# Designing a nanobody against a VapC toxin

Our target is a type II toxin-antitoxin system VapC family toxin from Gracilinema caldarium.

Target sequence: MIIVLDASAGIEIGLGRENSQRYRETLEKATKIITSDLYKAEVTNVLWKYVKEKLLNKDEALQRLQYCLNLIDEFIDIADNNYESLIESIR

Starting nanobody, numbered sequentially along the chain: QVQLQESGGGLVQPGGSLRLSCSASGSISSIFFMGWYRQALGKQRELVANIADNGIPIYIDSVKGRFTISRDNAKNMVYLQMNSLKPEDTAVYFCNAQTGISPPTGEIENYWGQGTQVTVSS

Predicted complex (target, then binder):
Amino acid sequence: MIIVLDASAGIEIGLGRENSQRYRETLEKATKIITSDLYKAEVTNVLWKYVKEKLLNKDEALQRLQYCLNLIDEFIDIADNNYESLIESIR
Amino acid sequence: QVQLQESGGGLVQPGGSLRLSCSASGSISSIFFMGWYRQALGKQRELVANIADNGIPIYIDSVKGRFTISRDNAKNMVYLQMNSLKPEDTAVYFCNAQTGISPPTGEIENYWGQGTQVTVSS
């Protein structure tokens, strides 16, 4: 099963928040986890907010960022028209 | 409260290998990352490798391809296999356990072992 993981779900998993278990159970069924090439920037922006609010220090945020990136098997280029077509075909 | 116990440090020649082990006990259900930090003489403590409860690892660039972290959740153990050791890897290695973000505090917690010396010298 191929799963599309968006940035909000990636963050829930990467921070170990209350809903992370549901996402992780779904991901265990996946043979491939894909996302858009915007995922990295979106996750980075959220983690930077956590640093600014002092909920994480810089080193902790970098570790969570790397973990969030490591969840993904393939980043799909948004400028390539295939991302939207691929998402429609998988659903 | 999490207690961490390391083992496996020692003296080894350049190019050699060591395997570090760490056991966790206590209130371990909240642990998200387990892993290893190191502190060389006169330097700040730095991450070496982490591994999440789902087995996804993180490595610093200088150890990628040489070190392998693994985790046995059933035994609450984390291991660091260190191959192709270099003099630059000489440090005290500390086991670390790090929690997820809990709603009441919104902060993560870190627990530390006592450290084990790794010395790479000809």

Every structure and outcome here is computed, with binding predicted from modelled interfaces rather than measured.

## The CDR loops along the target's helices

We begin with p.Phe33Tyr + p.Gly106Met, and the modelled interaction gets weaker. In CDR1, Phe33 rests against the target's Arg64 and Tyr67. Tyrosine keeps both contacts and hydrogen-bonds to the backbone of the target's Gln63. Position 106, in CDR3, only grazes the target's Leu55 with either residue. Elsewhere, the binder's Ile56, Pro57 and Ile108 each lose a contact, so the new bond may come at a cost to the overall fit. The starting sequence remains our working design.

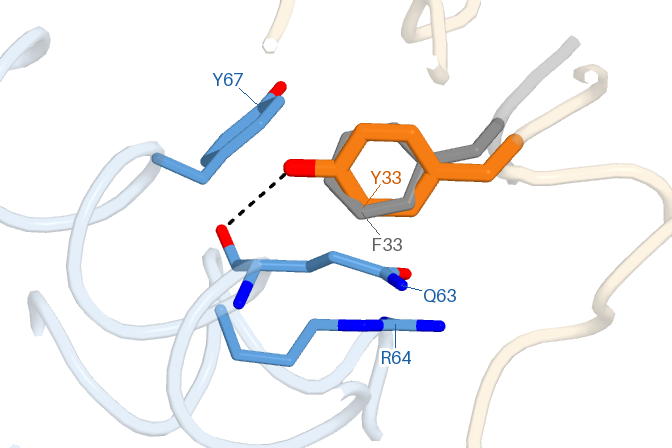
The p.Phe33Tyr replacement beside the target's Gln63, Arg64 and Tyr67, with the old side chain gray, the new one orange and target residues blue. Dashes in these pictures mark polar contacts in a single prediction; some don't hold up in repeat predictions, and the text doesn't count them.

Now take p.Ile56Phe + p.Ile101Phe, which strengthens the modelled interaction. In CDR2, Ile56 lies against the target's Tyr67 and Asn70, and phenylalanine reaches Gln66 as well. In CDR3, Ile101 touches the target's Leu15 and Tyr50, while phenylalanine extends to Leu55 and Leu56. Its backbone keeps a hydrogen bond to the target's Leu15 and adds one to Gly16, which the binder's Ser102 now also engages. The rings probably cover more surface, though we cannot divide the credit between them. This becomes the working design.

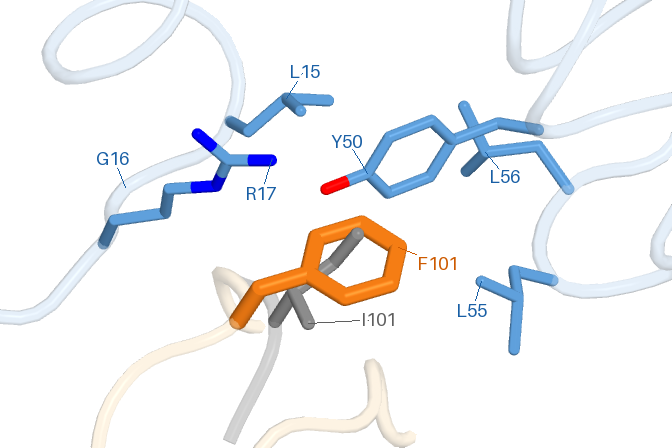
The p.Ile101Phe replacement among the target's Leu15, Gly16, Tyr50, Leu55 and Leu56.

## CDR3 at the hydrophobic patch

With p.Phe101Asp alone, the modelled interaction weakens. Aspartate makes a salt bridge to the target's Arg17 and a hydrogen bond to Tyr50. But it gives up the target's Leu55 and Leu56, and both backbone bonds to Gly16 disappear. A charged group pays to shed its water, and here the new polar contacts apparently cannot make up for the ring. We keep Phe101.

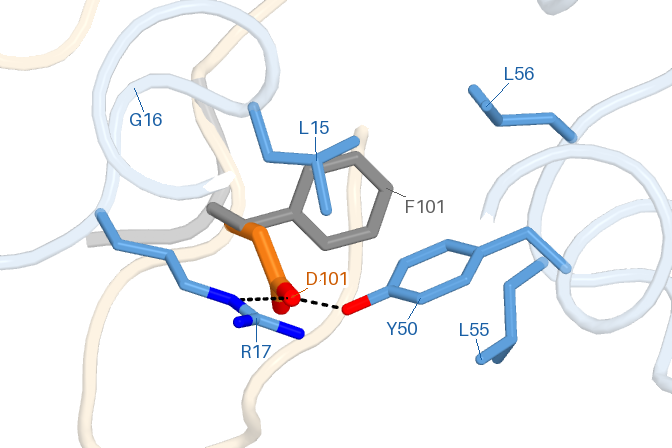
The p.Phe101Asp replacement near the target's Leu15, Arg17, Tyr50, Leu55 and Leu56.

## Around the target's Gln63, Arg64 and Tyr67

For p.Phe33Leu + p.Ile58Asp, the modelled interaction is much weaker. In the working design, Phe33 touches the target's Gln63 and Arg64, and Ile58 in CDR2 touches Gln63 and Gln66. The variant has no reliable docked arrangement, so we cannot inspect its contacts. Losing a ring and putting a charge at a packing position are both plausible causes.

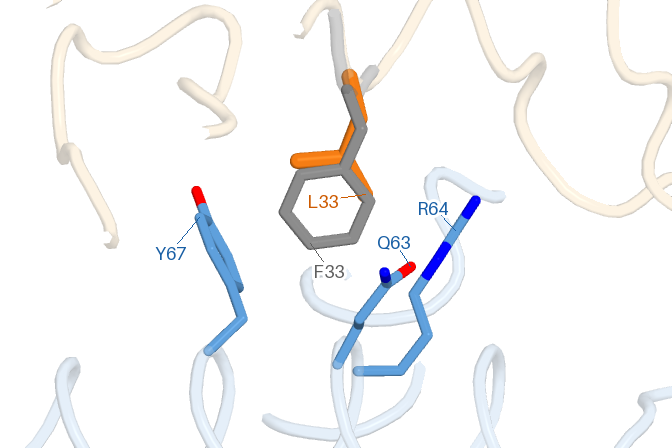
The p.Phe33Leu replacement with the target's Gln63, Arg64 and Tyr67.

Next, p.Asp53Tyr + p.Thr99Tyr weakens the modelled interaction sharply. Asp53 in CDR2 forms a salt bridge with the target's Arg24, and the backbone of Thr99 in CDR3 hydrogen-bonds to the target's Arg64. Tyrosine cannot supply the charge at 53 and may crowd position 99. The placement is again uncertain, so these remain guesses.

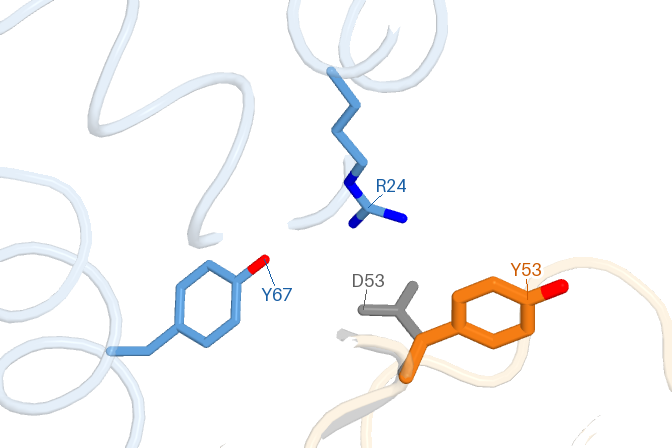
The p.Asp53Tyr replacement, laid onto the earlier design's pose, near the target's Arg24 and Tyr67.

The pair p.Phe56Thr + p.Pro103Lys gives a far weaker modelled interaction. Of the three target residues under Phe56, little threonine retains only Tyr67. In CDR3, Pro103 leans on the target's Glu18, whereas lysine finds no lasting partner despite its complementary charge. Both positions lose packing, and removing proline may also loosen the loop.

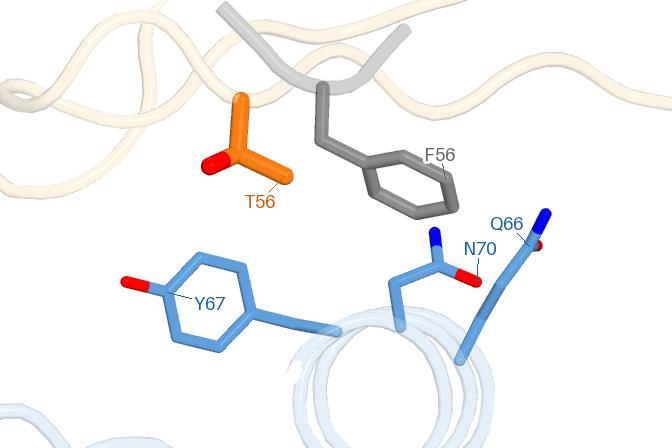
The p.Phe56Thr replacement against the target's Gln66, Tyr67 and Asn70.

## The flank of CDR3 and the CDR1 ring

When we make p.Ile108Asn, the modelled interaction gets weaker. Like isoleucine, asparagine touches the target's Leu56, and it adds hydrogen bonds to Glu60 and Arg64. Meanwhile, the binder's Gln98 switches a hydrogen bond from the target's Glu60 to Gln63. Asparagine may simply compete for partners that are already well served, which would explain why the extra bonds do not help.

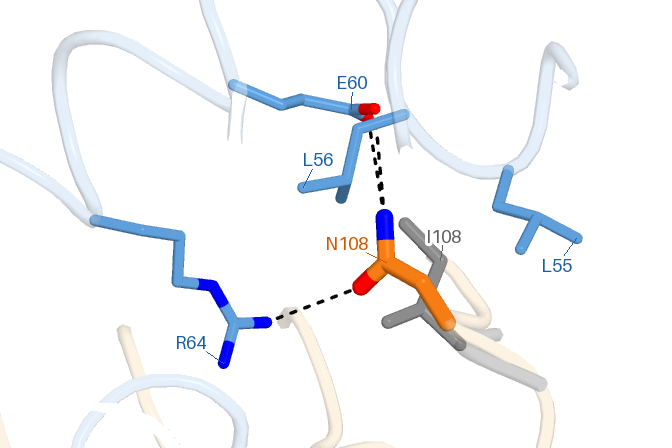
The p.Ile108Asn replacement beside the target's Leu56, Glu60 and Arg64.

Turning to p.Phe32Gln + p.Ile58Arg, we see a much weaker modelled interaction. Phe32 in CDR1 nestles among the target's Gly14, Gly16, Arg64 and Tyr67, while Ile58 lies across its Gln63 and Gln66. Both hydrophobic side chains become polar, and no dependable binding geometry emerges. Either change could be responsible.

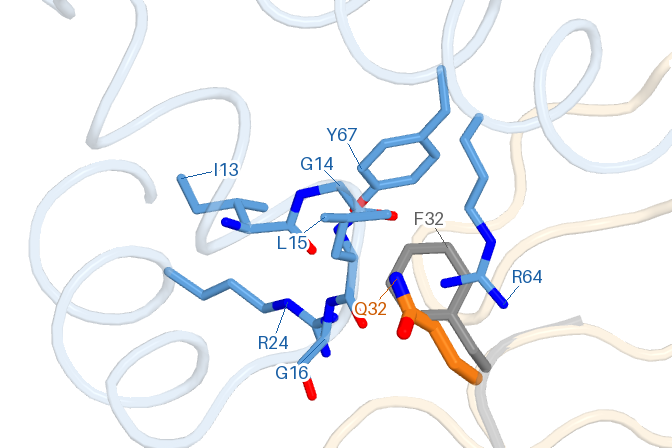
The p.Phe32Gln replacement, laid onto the earlier design's pose, near the target's Gly14, Gly16, Arg64 and Tyr67.

With p.Ser102Gly + p.Ile108Leu, the modelled interaction gets stronger. Gly102 keeps serine's backbone bond to the target's Gly16. Leu108 trades isoleucine's packing on the target's Leu56 for glancing contacts with Leu55, Leu56, Glu60 and Arg64. These contacts do not explain the gain, although glycine's backbone freedom might let CDR3 settle more comfortably. We carry both replacements into the working design.

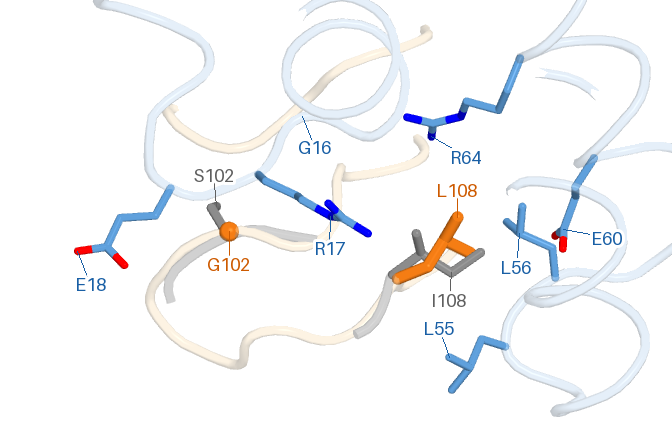
The p.Ser102Gly + p.Ile108Leu replacements with the target's Gly16, Leu55, Leu56, Glu60 and Arg64.

## Positions 32, 56 and 58 and their surroundings

Adding two hydroxyls, p.Phe32Tyr + p.Phe56Tyr, makes the modelled interaction far weaker. Tyr32 keeps the old ring's contacts and gains hydrogen bonds to the target's Arg24 and the backbone of its Ile13. Tyr56, however, loses the target's Gln66 and Tyr67, retaining only Asn70. That lost packing is the visible suspect, but we cannot rule out a cost from burying the hydroxyl at 32.

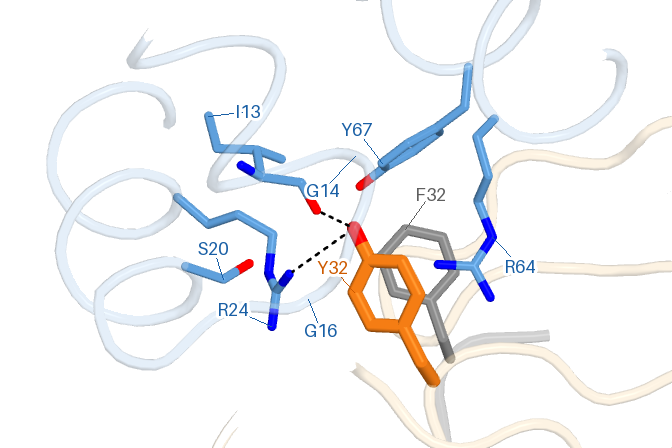
The p.Phe32Tyr replacement among the target's Ile13, Gly14, Gly16, Arg24, Arg64 and Tyr67.

The modelled interaction also weakens greatly with p.Ile58Lys + p.Thr99Ser. Lysine puts a charge where isoleucine meets the target's Gln63 and Gln66. Serine removes a methyl group from the residue whose backbone holds the target's Arg64. The complex cannot be placed with confidence, as happens with aspartate and arginine at 58. That pattern suggests charge is unwelcome there, though each case includes a second replacement.

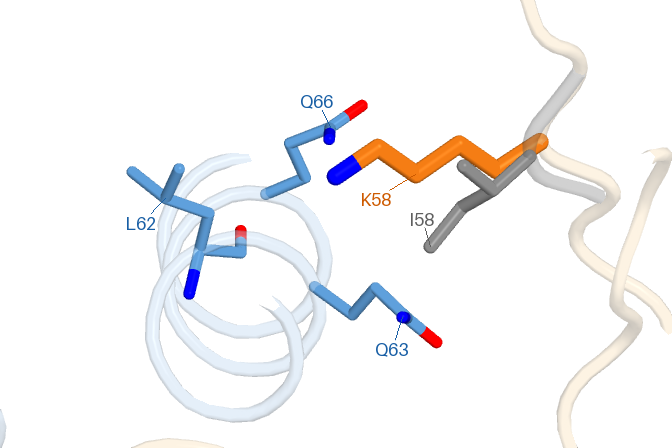
The p.Ile58Lys replacement, laid onto the earlier design's pose, beside the target's Leu62, Gln63 and Gln66.

Consider p.Phe56Met + p.Thr99His, for which the modelled interaction is much weaker. Methionine still reaches the target's Gln66, Tyr67 and Asn70, though a flexible chain may cover them less well than a ring. His99 loses the backbone bond to the target's Arg64 and only brushes it. The binder's Gln98 also lets go of the target's Glu60, so a disturbed CDR3 may contribute.

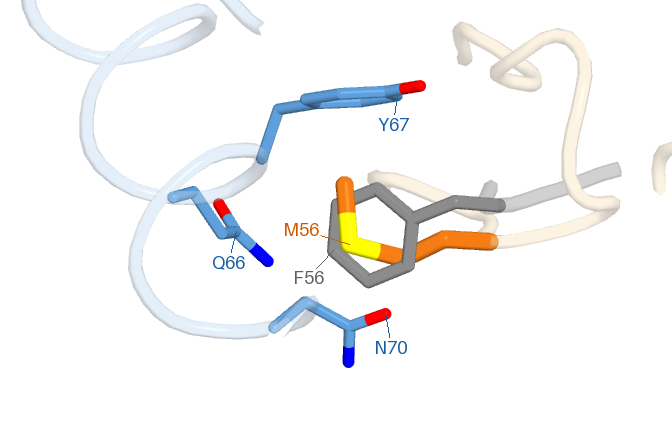
The p.Phe56Met replacement against the target's Gln66, Tyr67 and Asn70.

Exchanging two rings for branched chains, p.Phe33Ile + p.Phe56Leu, leaves the modelled interaction far weaker. Ile33 retains the contacts with the target's Gln63 and Arg64. Leu56 keeps the target's Gln66 and Asn70 but misses Tyr67, which also loses its hydrogen bond to the binder's Asn54. Hydrophobicity alone seems insufficient, and shape probably matters at one or both sites.

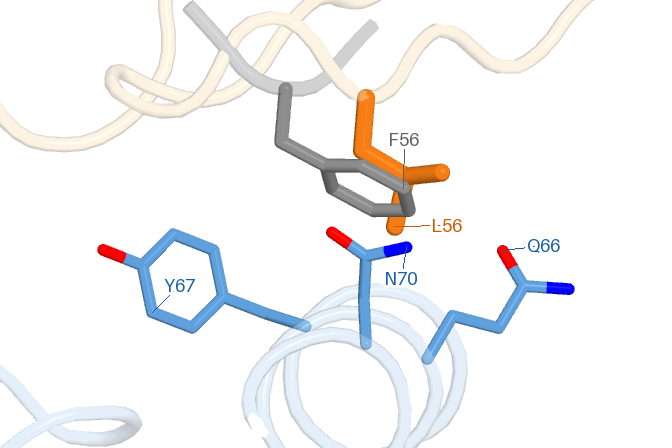
The p.Phe56Leu replacement next to the target's Gln66, Tyr67 and Asn70.

The single replacement p.Phe32Leu greatly weakens the modelled interaction. Leucine holds on to the target's Tyr67 but no longer reaches Gly14, Gly16 or Arg64. The binder's Phe33 and Asp53 pick up contacts with that tyrosine, while Asn54 loses its bond to it. Here we can attribute the loss to one position. Glycines leave the target's backbone exposed, and a flat ring probably fits against it better than leucine does.

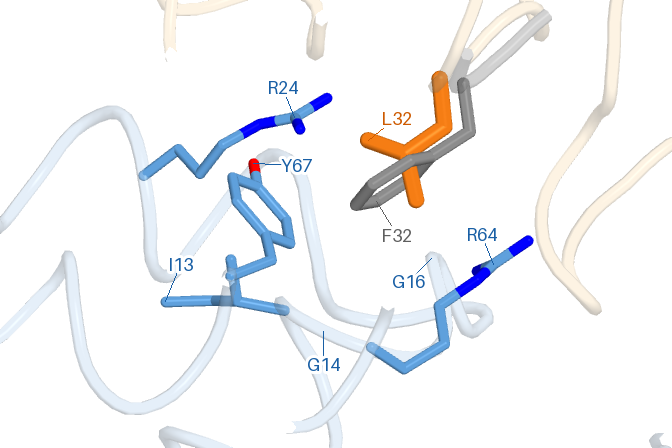
The p.Phe32Leu replacement amid the target's Gly14, Gly16, Arg64 and Tyr67.

## CDR2 and the CDR3 turn

Enlarging two residues with p.Ile58Trp + p.Gly102Leu produces a much weaker modelled interaction. Tryptophan adds the target's Asp59 to isoleucine's contacts. Leu102 loses the backbone bond to the target's Gly16 and instead lies against Leu15, Tyr50 and Leu56. Meanwhile, the binder's Phe32 comes away from the target's Gly14 and Arg64. The added bulk appears to shift the binder, sacrificing established contacts for new ones.

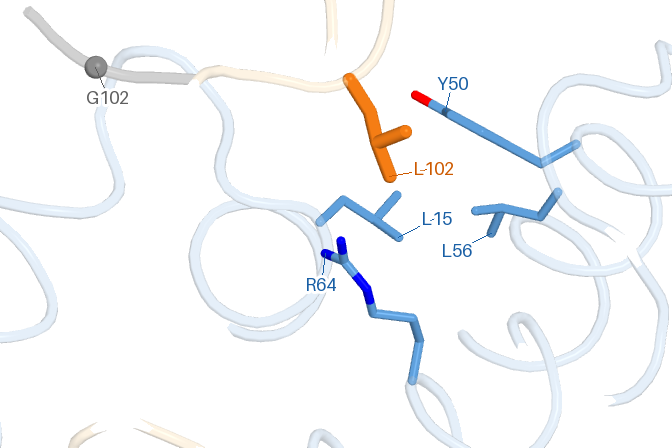
The p.Gly102Leu replacement, with the old binder laid onto the new pose, near the target's Leu15, Tyr50, Leu56 and Arg64.

With p.Asn54Asp, the modelled interaction grows stronger. In CDR2, aspartate packs against and hydrogen-bonds to the target's Tyr67, just as asparagine does. At the target's Gln63, the framework residue Tyr37 gains a hydrogen bond while Phe33 loses contact. A carboxylate may accept the tyrosine's hydrogen bond better, or suit the nearby positive charge of the target's Arg24, although no new salt bridge appears. This becomes the working design.

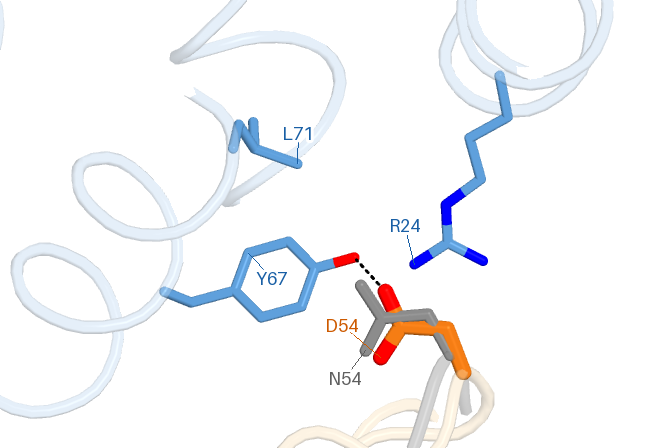
The p.Asn54Asp replacement near the target's Arg24, Tyr67 and Leu71.

## What this target wants from a binder

The best design overall carries p.Asn54Asp + p.Ile56Phe + p.Ile101Phe + p.Ser102Gly + p.Ile108Leu. Its modelled interaction is far stronger than the starting nanobody's, and its interface is predicted with confidence.

Final sequence: QVQLQESGGGLVQPGGSLRLSCSASGSISSIFFMGWYRQALGKQRELVANIADDGFPIYIDSVKGRFTISRDNAKNMVYLQMNSLKPEDTAVYFCNAQTGFGPPTGELENYWGQGTQVTVSS

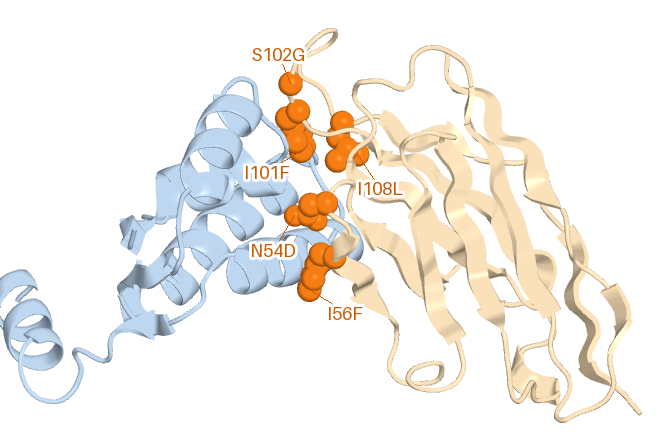
The whole final complex, with the target pale blue, the binder pale orange and side chains that differ from the start shown as orange spheres.

The predictions favor three phenylalanines on the binder. Phe32 covers the target's Gly14, Gly16, Arg64 and Tyr67. Phe56 spans its Gln66, Tyr67 and Asn70, and Phe101 sits on its Leu15, Tyr50, Leu55 and Leu56. Single replacements support the rings at 32 and 101. The evidence for Phe56, and for retaining Phe33 and an uncharged, moderately sized Ile58, comes only from pairs.

Around these, the predictions favor acidic residues in CDR2, with Asp53 facing the target's Arg24 and Asp54 facing its Tyr67. In CDR3, the preferred design keeps Thr99 and Pro103, a tiny residue at 102 and a hydrophobic one at 108. Its backbone bonds to the target's Leu15, Gly16 and Arg64, while Gln98 and Asn110 engage the target's Glu60.

What should we avoid? The predictions argue against charge at 101, and more tentatively against charge at 58 and bulk at 99 or 102. They also discourage trading hydrophobic packing for extra hydrogen bonds, since on this surface such bonds repeatedly accompany a weaker modelled interaction.